Biochemist: The target is a phosphatidylglycerol/phosphatidylinositol transfer protein from Gigasporaceae: MNQKFILAFILLVALSNPYDHFNIIVSPDPLIPGQNATFSVSGTLKQDITNNGVLIIEFQNQYFVPVGVDPTTSVPQTTAGNQFNVIFELKVPPNLPSSYNILAMIENGDVPIGCAIAQVN

The starting nanobody, numbered sequentially along its chain, is: QVQLVESGGGLVQAGGSLRLSCAASGYLSLNTMMGWFRQAPGKEREGVAAMLIYFGPPLYADSVKGRFTISRDKGKNTVYLQMDSLKPEDTATYYCAAHDFGDTSPGDRHWGQGTQVTVSS

Folding the sequences together gives this model.
């Protein structure tokens, strides 16, 4: 895909797909490095999630540097205007520091739908 | 592939302002996260501010909240750092960095060459 087409696609997506701010609830809170935790991401959709929906979780230290790899899970198909709730159980990185950020991104076929952010200081 | 070029650094008196720019060339995905980092002589590199360039709210280090603002140009792959109420402690080389959300392997983060900011008392 050439530079001109990529730039036009990016601009179109940015203008037509407004940012959704979702809620994230973690258990336990604060997270315990090396142990399993449950991540509940929820909100009301402005856009459809088809059968290509995914939730991506990224842990960061307090300086925004990623910790570990970004785990993912599928998101059920959901029509715009509806509430969704995705529960993702995963192992917390064993090297997670005491201050950290959790970022959650919902994508539908490589298109960002919305995100949730939690900061723990 | 992706290259980042910082500009806008310089010498300024305490209480003054500077605006840094980071121009990205090459391919950026819709989920690219870009950020500003700084390193003073004899100190470790630390994160200052970050955002999802096409989609998402900004994050700030506590030391710069209320003084620094990260933003993006809707028409370009350019990220800015507006620095107000500058202090001598803000003296550092400022680096722009980018990584794709979900691609957190070591070496996936791209760095610029840095721009010097010097705040005189």
């Amino acid at each position: 895909m050439n530079q001109k087409f990529i730039l036009a696609f990016i601009l179109l997506v940015a203008l037509s797909n407004p940012y959704d701010h979702f809620n994230i609830i973690v258990s336990p809170d604060p997270l315990i490095p090396g142990q399993n935790a449950t991540f509940s991401v929820s909100g009301t959709l402005k856009q459809d999630i088809t059968n290509n929906g995914v939730l991506i979780i990224e842990f960061q230290n307090q300086y925004f540097v990623p910790v570990g790899v970004d785990p993912t899970t599928s998101v059920p198909q959901t029509t715009a205007g509806n509430q969704f709730n995705v529960i993702f159980e995963l192992k917390v990185p064993p090297n997670l520091p005491s201050s950290y950020n959790i970022l959650a991104m919902i994508e539908n076929g490589d298109v960002p739908i919305g995100c949730a952010i939690a900061q723990v200081n | 592939q992706v290259q980042l070029v910082e500009s806008g650094g310089g010498l300024v008196q305490a209480g003054g302002s500077l605006r840094l720019s980071c121009a990205a060339s090459g391919y950026l995905s819709l989920n690219t996260m870009m950020g500003w980092f700084r390193q003073a002589p004899g100190k470790e590199r630390e994160g200052v501010a970050a955002m999802l360039i096409y989609f998402g709210p900004p994050l700030y280090a506590d030391s710069v909240k209320g003084r620094f603002t990260i933003s993006r140009d809707k028409g370009k792959n350019t990220v800015y750092l507006q620095m107000d109420s500058l202090k001598p402690e803000d003296t550092a080389t400022y680096y722009c960095a980018a990584h794709d959300f979900g691609d957190t392997s070591p070496g996936d983060r791209h760095w610029g060459q840095g721009t010097q900011v010097t705040v005189s008392s």

Structural biologist: All structures and binding effects here are predictions from modelled interfaces, not measurements.

Biochemist: What is p.Tyr54Val/p.Pro57Ala, in the binder's CDR2, likely to do to binding?

Structural biologist: Tyr54 has no stable contact, while Pro57 rests on the target's Tyr19 and Ile117. The pair likely enhances binding greatly and becomes the working design. Val54 reaches target Pro112, and Ala57 only grazes His21, Cys115 and Ile117. Binder Leu52 shifts from Met105 to Leu103, while Asn31 picks up Met105 and Phe37 picks up Phe64. The smaller residues may let CDR2 settle better, though neither can be credited alone.

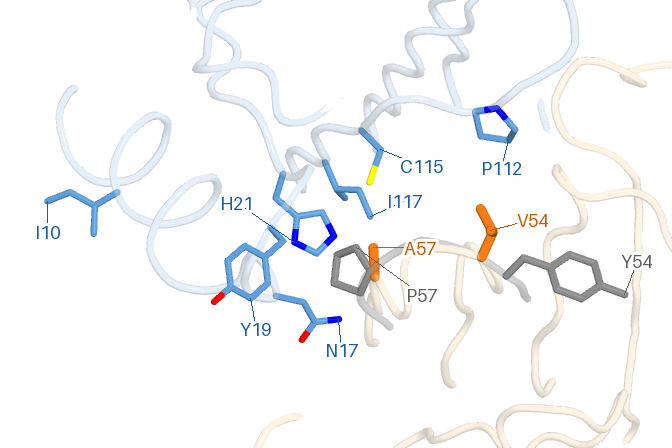
p.Tyr54Val/p.Pro57Ala near target Tyr19, His21, Pro112, Cys115 and Ile117, with old side chains gray, new ones orange and target residues blue. Only one of the repeated predictions is pictured each time, with dashes for its possible hydrogen bonds; some don't hold up in repeat predictions, and the text doesn't count them.

Biochemist: Can p.Ala57Gln be regarded as beneficial for engagement?

Structural biologist: It replaces the alanine that brushes target His21, Cys115 and Ile117, and it is predicted to be detrimental, so Ala57 stays. Glutamine packs against Cys115 and Ile117, but binder Phe55 loses Ile113 and Asp62 loses Asn121. A larger residue here may displace its neighbors.

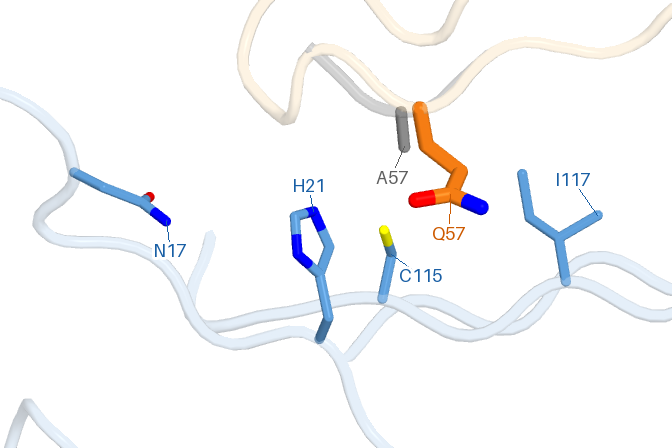
p.Ala57Gln beside target His21, Cys115 and Ile117.

Biochemist: Binder Arg109, in CDR3, hydrogen-bonds to the backbone of target Phe64. How does p.Arg109Gly compare with the working design?

Structural biologist: It probably underperforms, and we keep arginine. Glycine makes no lasting contact, binder Thr104 leaves Pro66, and Asp62 leaves Asn121. The arginine side chain presumably helps hold CDR3 against the target's Phe64 loop.

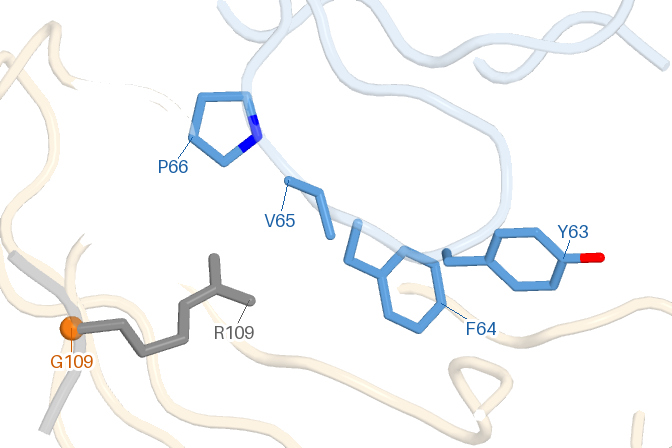
p.Arg109Gly beside target Tyr63, Phe64, Val65 and Pro66.

Biochemist: How would p.Leu59Tyr, in CDR2, change engagement?

Structural biologist: Leu59 lies against target Phe64, Asn101, Ile117 and Gln119. The substitution is predicted to strengthen engagement and joins the working design. Tyrosine keeps those partners, adds Leu103 and hydrogen-bonds to Gln60. Binder Gly47 also gains a backbone-to-backbone hydrogen bond with Tyr63, and Leu52 reaches Ile117. A ring with a polar tip seems well suited to this mixture of hydrophobic and amide side chains.

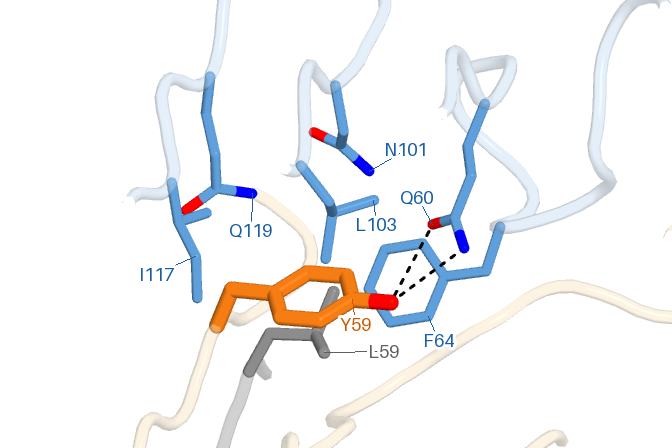
p.Leu59Tyr among target Gln60, Phe64, Asn101, Leu103, Ile117 and Gln119.

Biochemist: Is p.Thr104Tyr/p.Arg109Leu, in CDR3, tolerated without loss of affinity?

Structural biologist: Thr104 sits on target Pro66, and Arg109 bonds to the Phe64 backbone. Predicted affinity falls sharply, so both original residues stay. The variant has no reliable pose from which to read contacts. Leucine's side chain cannot hydrogen-bond, and tyrosine might crowd Pro66, but their effects cannot be separated.

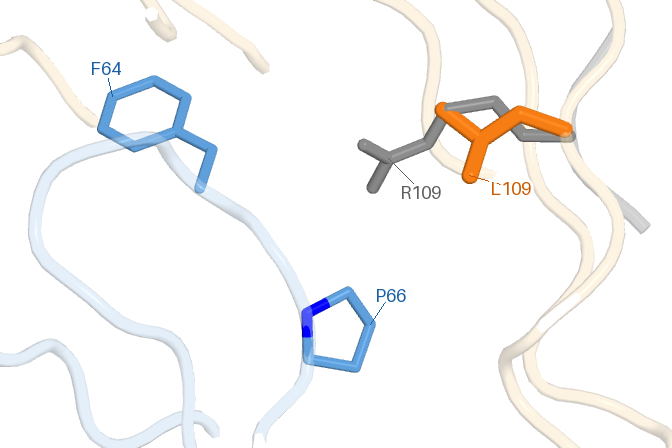
p.Arg109Leu near target Phe64 and Pro66, with the variant overlaid on the earlier design's pose.

Biochemist: So if I introduce p.Arg109Tyr in place of that arginine on the Phe64 backbone, does binding go down?

Structural biologist: Yes, it is expected to drop, and Arg109 remains. Yet tyrosine preserves the hydrogen bond and packs on target Pro66, while binder Thr104 loses Pro66 and His99 gains a bond to Glu58. The contacts don't clearly explain the drop. Arginine's flexibility or charge may matter beyond its hydrogen bond.

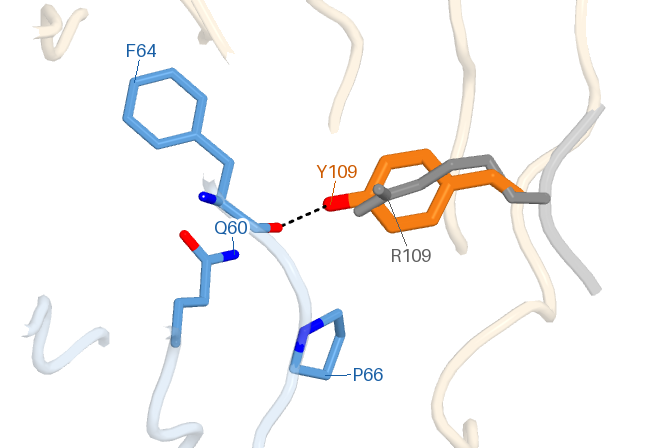
p.Arg109Tyr near target Gln60, Phe64 and Pro66.

Biochemist: What is p.Phe55Val, in CDR2, likely to do?

Structural biologist: Phe55 contacts target Tyr19, Met105, Pro112, Ile113, Gly114 and Cys115, with a backbone hydrogen bond to His21. Valine likely diminishes binding and is not kept. It retains only Tyr19, Met105 and Cys115. Binder Val54 loses Pro112, and Leu52 trades Leu103 and Ile117 for Met105. New hydrogen bonds form elsewhere, but valine seems too small for this broad, largely nonpolar site.

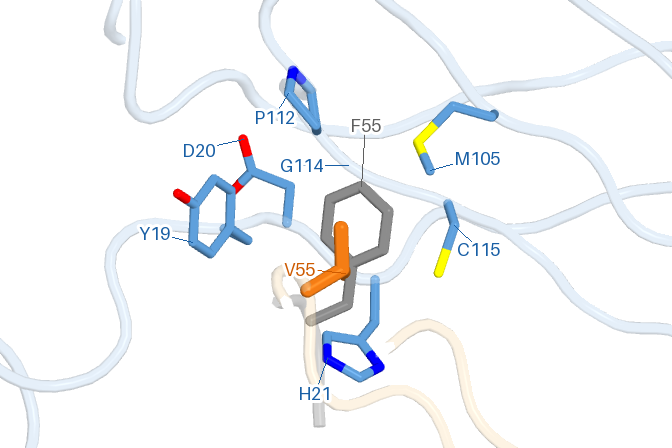
p.Phe55Val among target Tyr19, His21, Met105, Pro112, Gly114 and Cys115.

Biochemist: Can p.Leu30Tyr/p.Pro58Lys be regarded as beneficial?

Structural biologist: Leu30 in CDR1 leans on target Pro112, and Pro58 in CDR2 just skims Ile117. The pair is predicted to be strongly detrimental and is set aside. Tyr30 nevertheless packs on Met105, Glu107 and Pro112 and hydrogen-bonds to Glu107. Lys58 still only skims Ile117, and binder Asp62 loses Asn121. Proline's rigidity may help shape CDR2, but this variant cannot assign the blame.

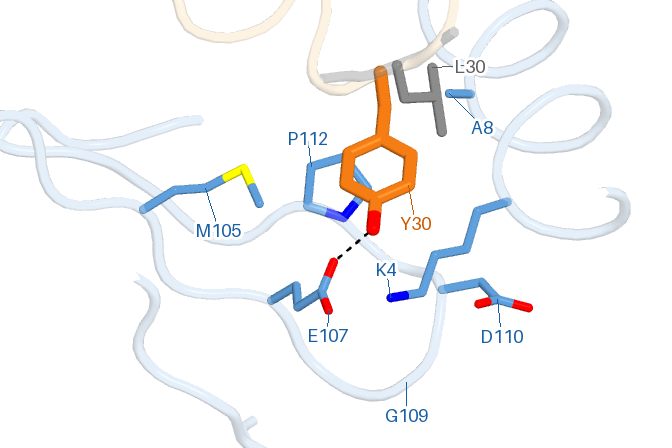
p.Leu30Tyr near target Met105, Glu107, Asp110 and Pro112, with the old binder overlaid on the new pose.

Biochemist: How does p.Asn31Phe/p.Phe55Tyr compare with the working design?

Structural biologist: Asn31 in CDR1 touches target Met105, and Phe55 spans Tyr19, Met105 and Pro112 through Cys115. The variant probably underperforms, so neither substitution carries forward. Phe31 contacts Met105, Glu107, Asp110 and Pro112. Tyr55 keeps most of phenylalanine's partners, losing Ile113 but bonding to the Gly114 backbone. A nonpolar ring against two acids could be costly, as could burying a hydroxyl, and either might be responsible.

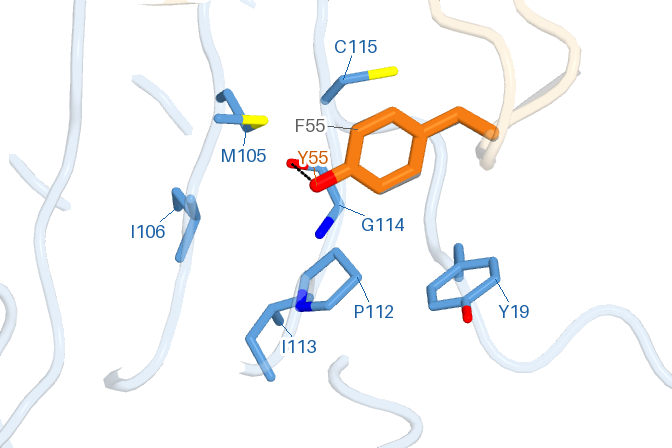
p.Phe55Tyr among target Tyr19, Met105, Pro112, Ile113, Gly114 and Cys115.

Biochemist: Binder Leu30 touches target Pro112. How would p.Leu30Phe change engagement?

Structural biologist: It leaves predicted engagement about the same, and we retain leucine. Phenylalanine keeps Pro112 and adds Glu107 and Asp110. Binder His99 gains a bond to Glu58, while Asp62 and Thr104 lose Asn121 and Pro66. There seems to be room for a ring at position 30 but little reward, perhaps because its extra neighbors are acidic.

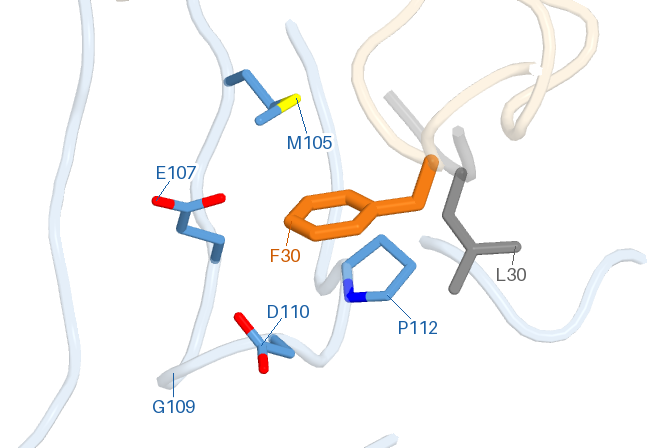
p.Leu30Phe near target Glu107, Asp110 and Pro112.

Biochemist: Is p.Phe55Glu tolerated without loss of affinity?

Structural biologist: It replaces the ring lying across target Tyr19, Met105 and Pro112 through Cys115. Much of the predicted affinity is lost, so Phe55 stays. Glutamate touches only Tyr19, and binder Leu52 again slips from Leu103 and Ile117 to Met105. Valine at least offered a hydrophobic surface, whereas a carboxylate would probably have to shed its water with no positive partner to compensate.

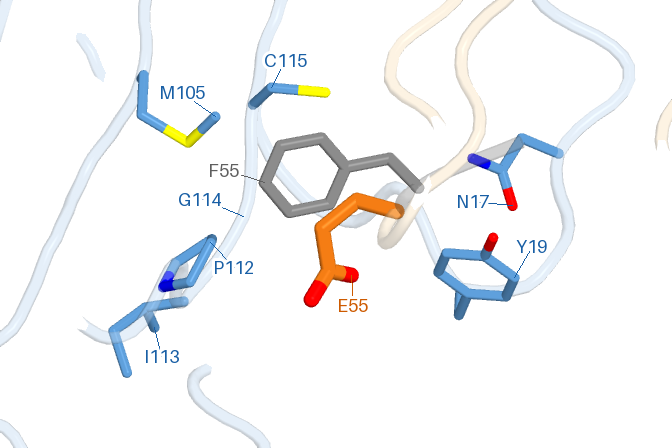
p.Phe55Glu near target Tyr19, Met105, Pro112, Ile113, Gly114 and Cys115.

Biochemist: If I introduce p.Tyr59Val, does binding go down?

Structural biologist: Tyr59 bonds to target Gln60 and packs on Phe64, Asn101, Leu103, Ile117 and Gln119. Modelled binding drops steeply, and tyrosine is retained. Valine holds only Phe64, Ile117 and Gln119, and binder Leu52 loses Ile117. Together with the leucine result, this suggests that the site rewards reach and a polar tip.

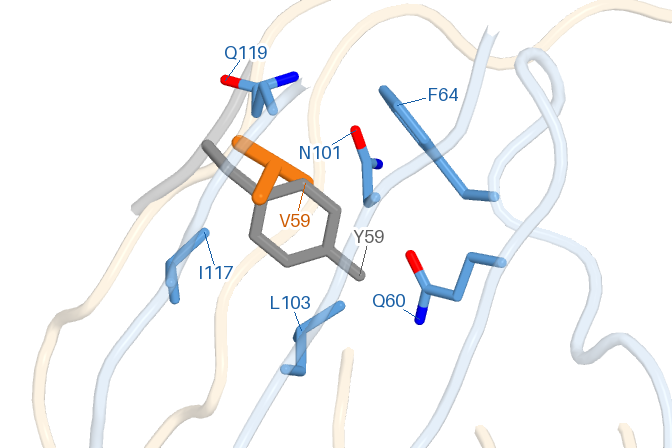
p.Tyr59Val among target Gln60, Phe64, Asn101, Leu103, Ile117 and Gln119.

Biochemist: What is p.Asn31Ser/p.Leu52Ala likely to do to binding?

Structural biologist: Asn31 touches target Met105, while Leu52 in CDR2 covers Leu103, Cys115 and Ile117. The pair likely diminishes binding greatly and is discarded. No trustworthy pose emerges. Trimming leucine could leave a gap over the target's hydrophobic strands, though the shorter residue at 31 may contribute too.

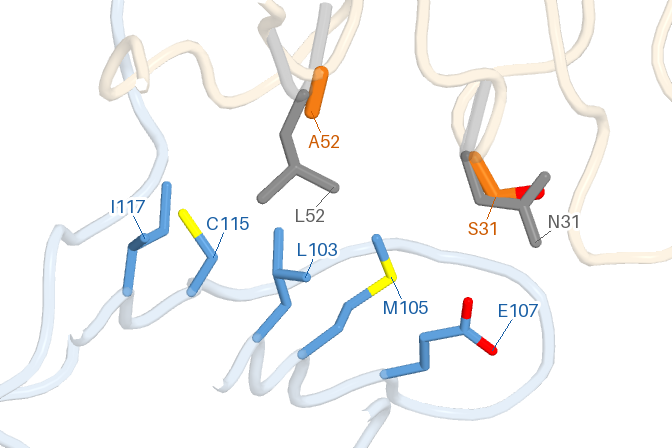
p.Asn31Ser/p.Leu52Ala near target Leu103, Met105, Glu107, Cys115 and Ile117, with the variant overlaid on the earlier design's pose.

Biochemist: Can p.Ala57Pro, restoring the starting residue, be regarded as beneficial?

Structural biologist: Ala57 makes only glancing contact with target His21, Cys115 and Ile117. Proline is predicted to be strongly detrimental, so alanine stays. It packs on all three, but binder Val54 loses Pro112, and Leu52 exchanges Leu103 and Ile117 for Met105. As with glutamine, more contact at 57 seems to come at the neighbors' expense. This suggests that alanine contributed to the first variant's gain.

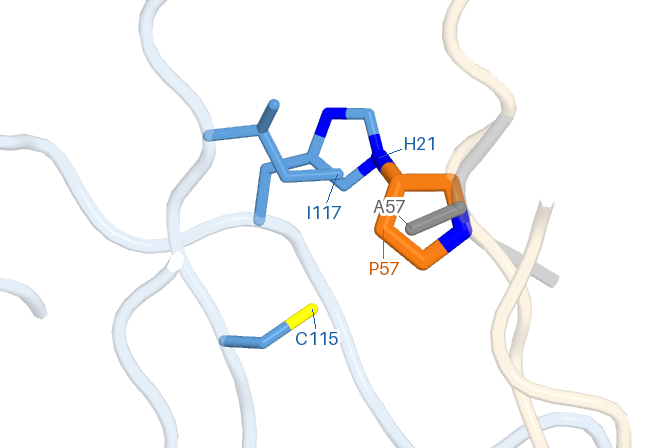
p.Ala57Pro beside target His21, Cys115 and Ile117, with the old binder overlaid on the new pose.

Biochemist: How does p.His99Arg, in CDR3, compare with the working design?

Structural biologist: His99 hardly reaches target Glu58 in that design. The variant probably outperforms it and becomes the new working design. Arg99 forms a salt bridge with Glu58, binder Asn31 gains a hydrogen bond to Glu107, and Tyr59 adds packing on Gln60. Arginine is longer than histidine and reliably positive, which likely suits this carboxylate.

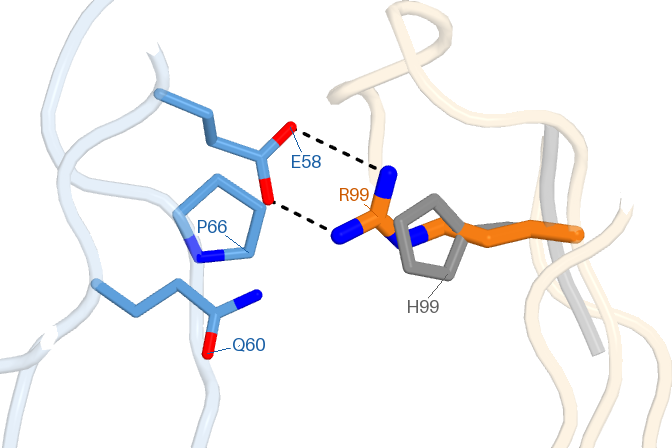
p.His99Arg near target Glu58, Gln60 and Pro66.

Biochemist: Which design comes out best overall?

Structural biologist: The one carrying p.Tyr54Val/p.Pro57Ala/p.Leu59Tyr/p.His99Arg, which has a confidently modelled interface and is predicted to bind far better than the start: QVQLVESGGGLVQAGGSLRLSCAASGYLSLNTMMGWFRQAPGKEREGVAAMLIVFGAPYYADSVKGRFTISRDKGKNTVYLQMDSLKPEDTATYYCAARDFGDTSPGDRHWGQGTQVTVSS

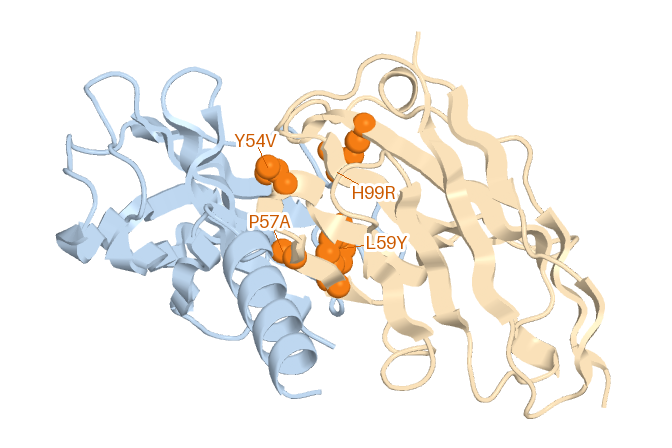
The whole final complex, with the target pale blue, the binder pale orange and side chains that differ from the start as orange spheres.

Biochemist: What does this target want from a binder?

Structural biologist: The predictions favor hydrophobic coverage of its strands around Leu103, Met105, Pro112, Cys115 and Ile117. In the binder, that means phenylalanine at 55, tyrosine at 59 reaching to target Gln60, and a small alanine at 57. Leu52 and Val54 also cover this surface, though they change only in paired substitutions, and Phe101 does so untested. Around that core, the predictions favor arginine at 99 for target Glu58 and arginine at 109 for the Phe64 backbone. Binder position 30 accepts leucine or phenylalanine.

They disfavor shrinking 55 or 59, putting an acid at 55, placing glutamine or proline at 57, and replacing Arg109. Extra contacts alone are a poor guide, especially when they pull neighboring CDR2 residues off the target.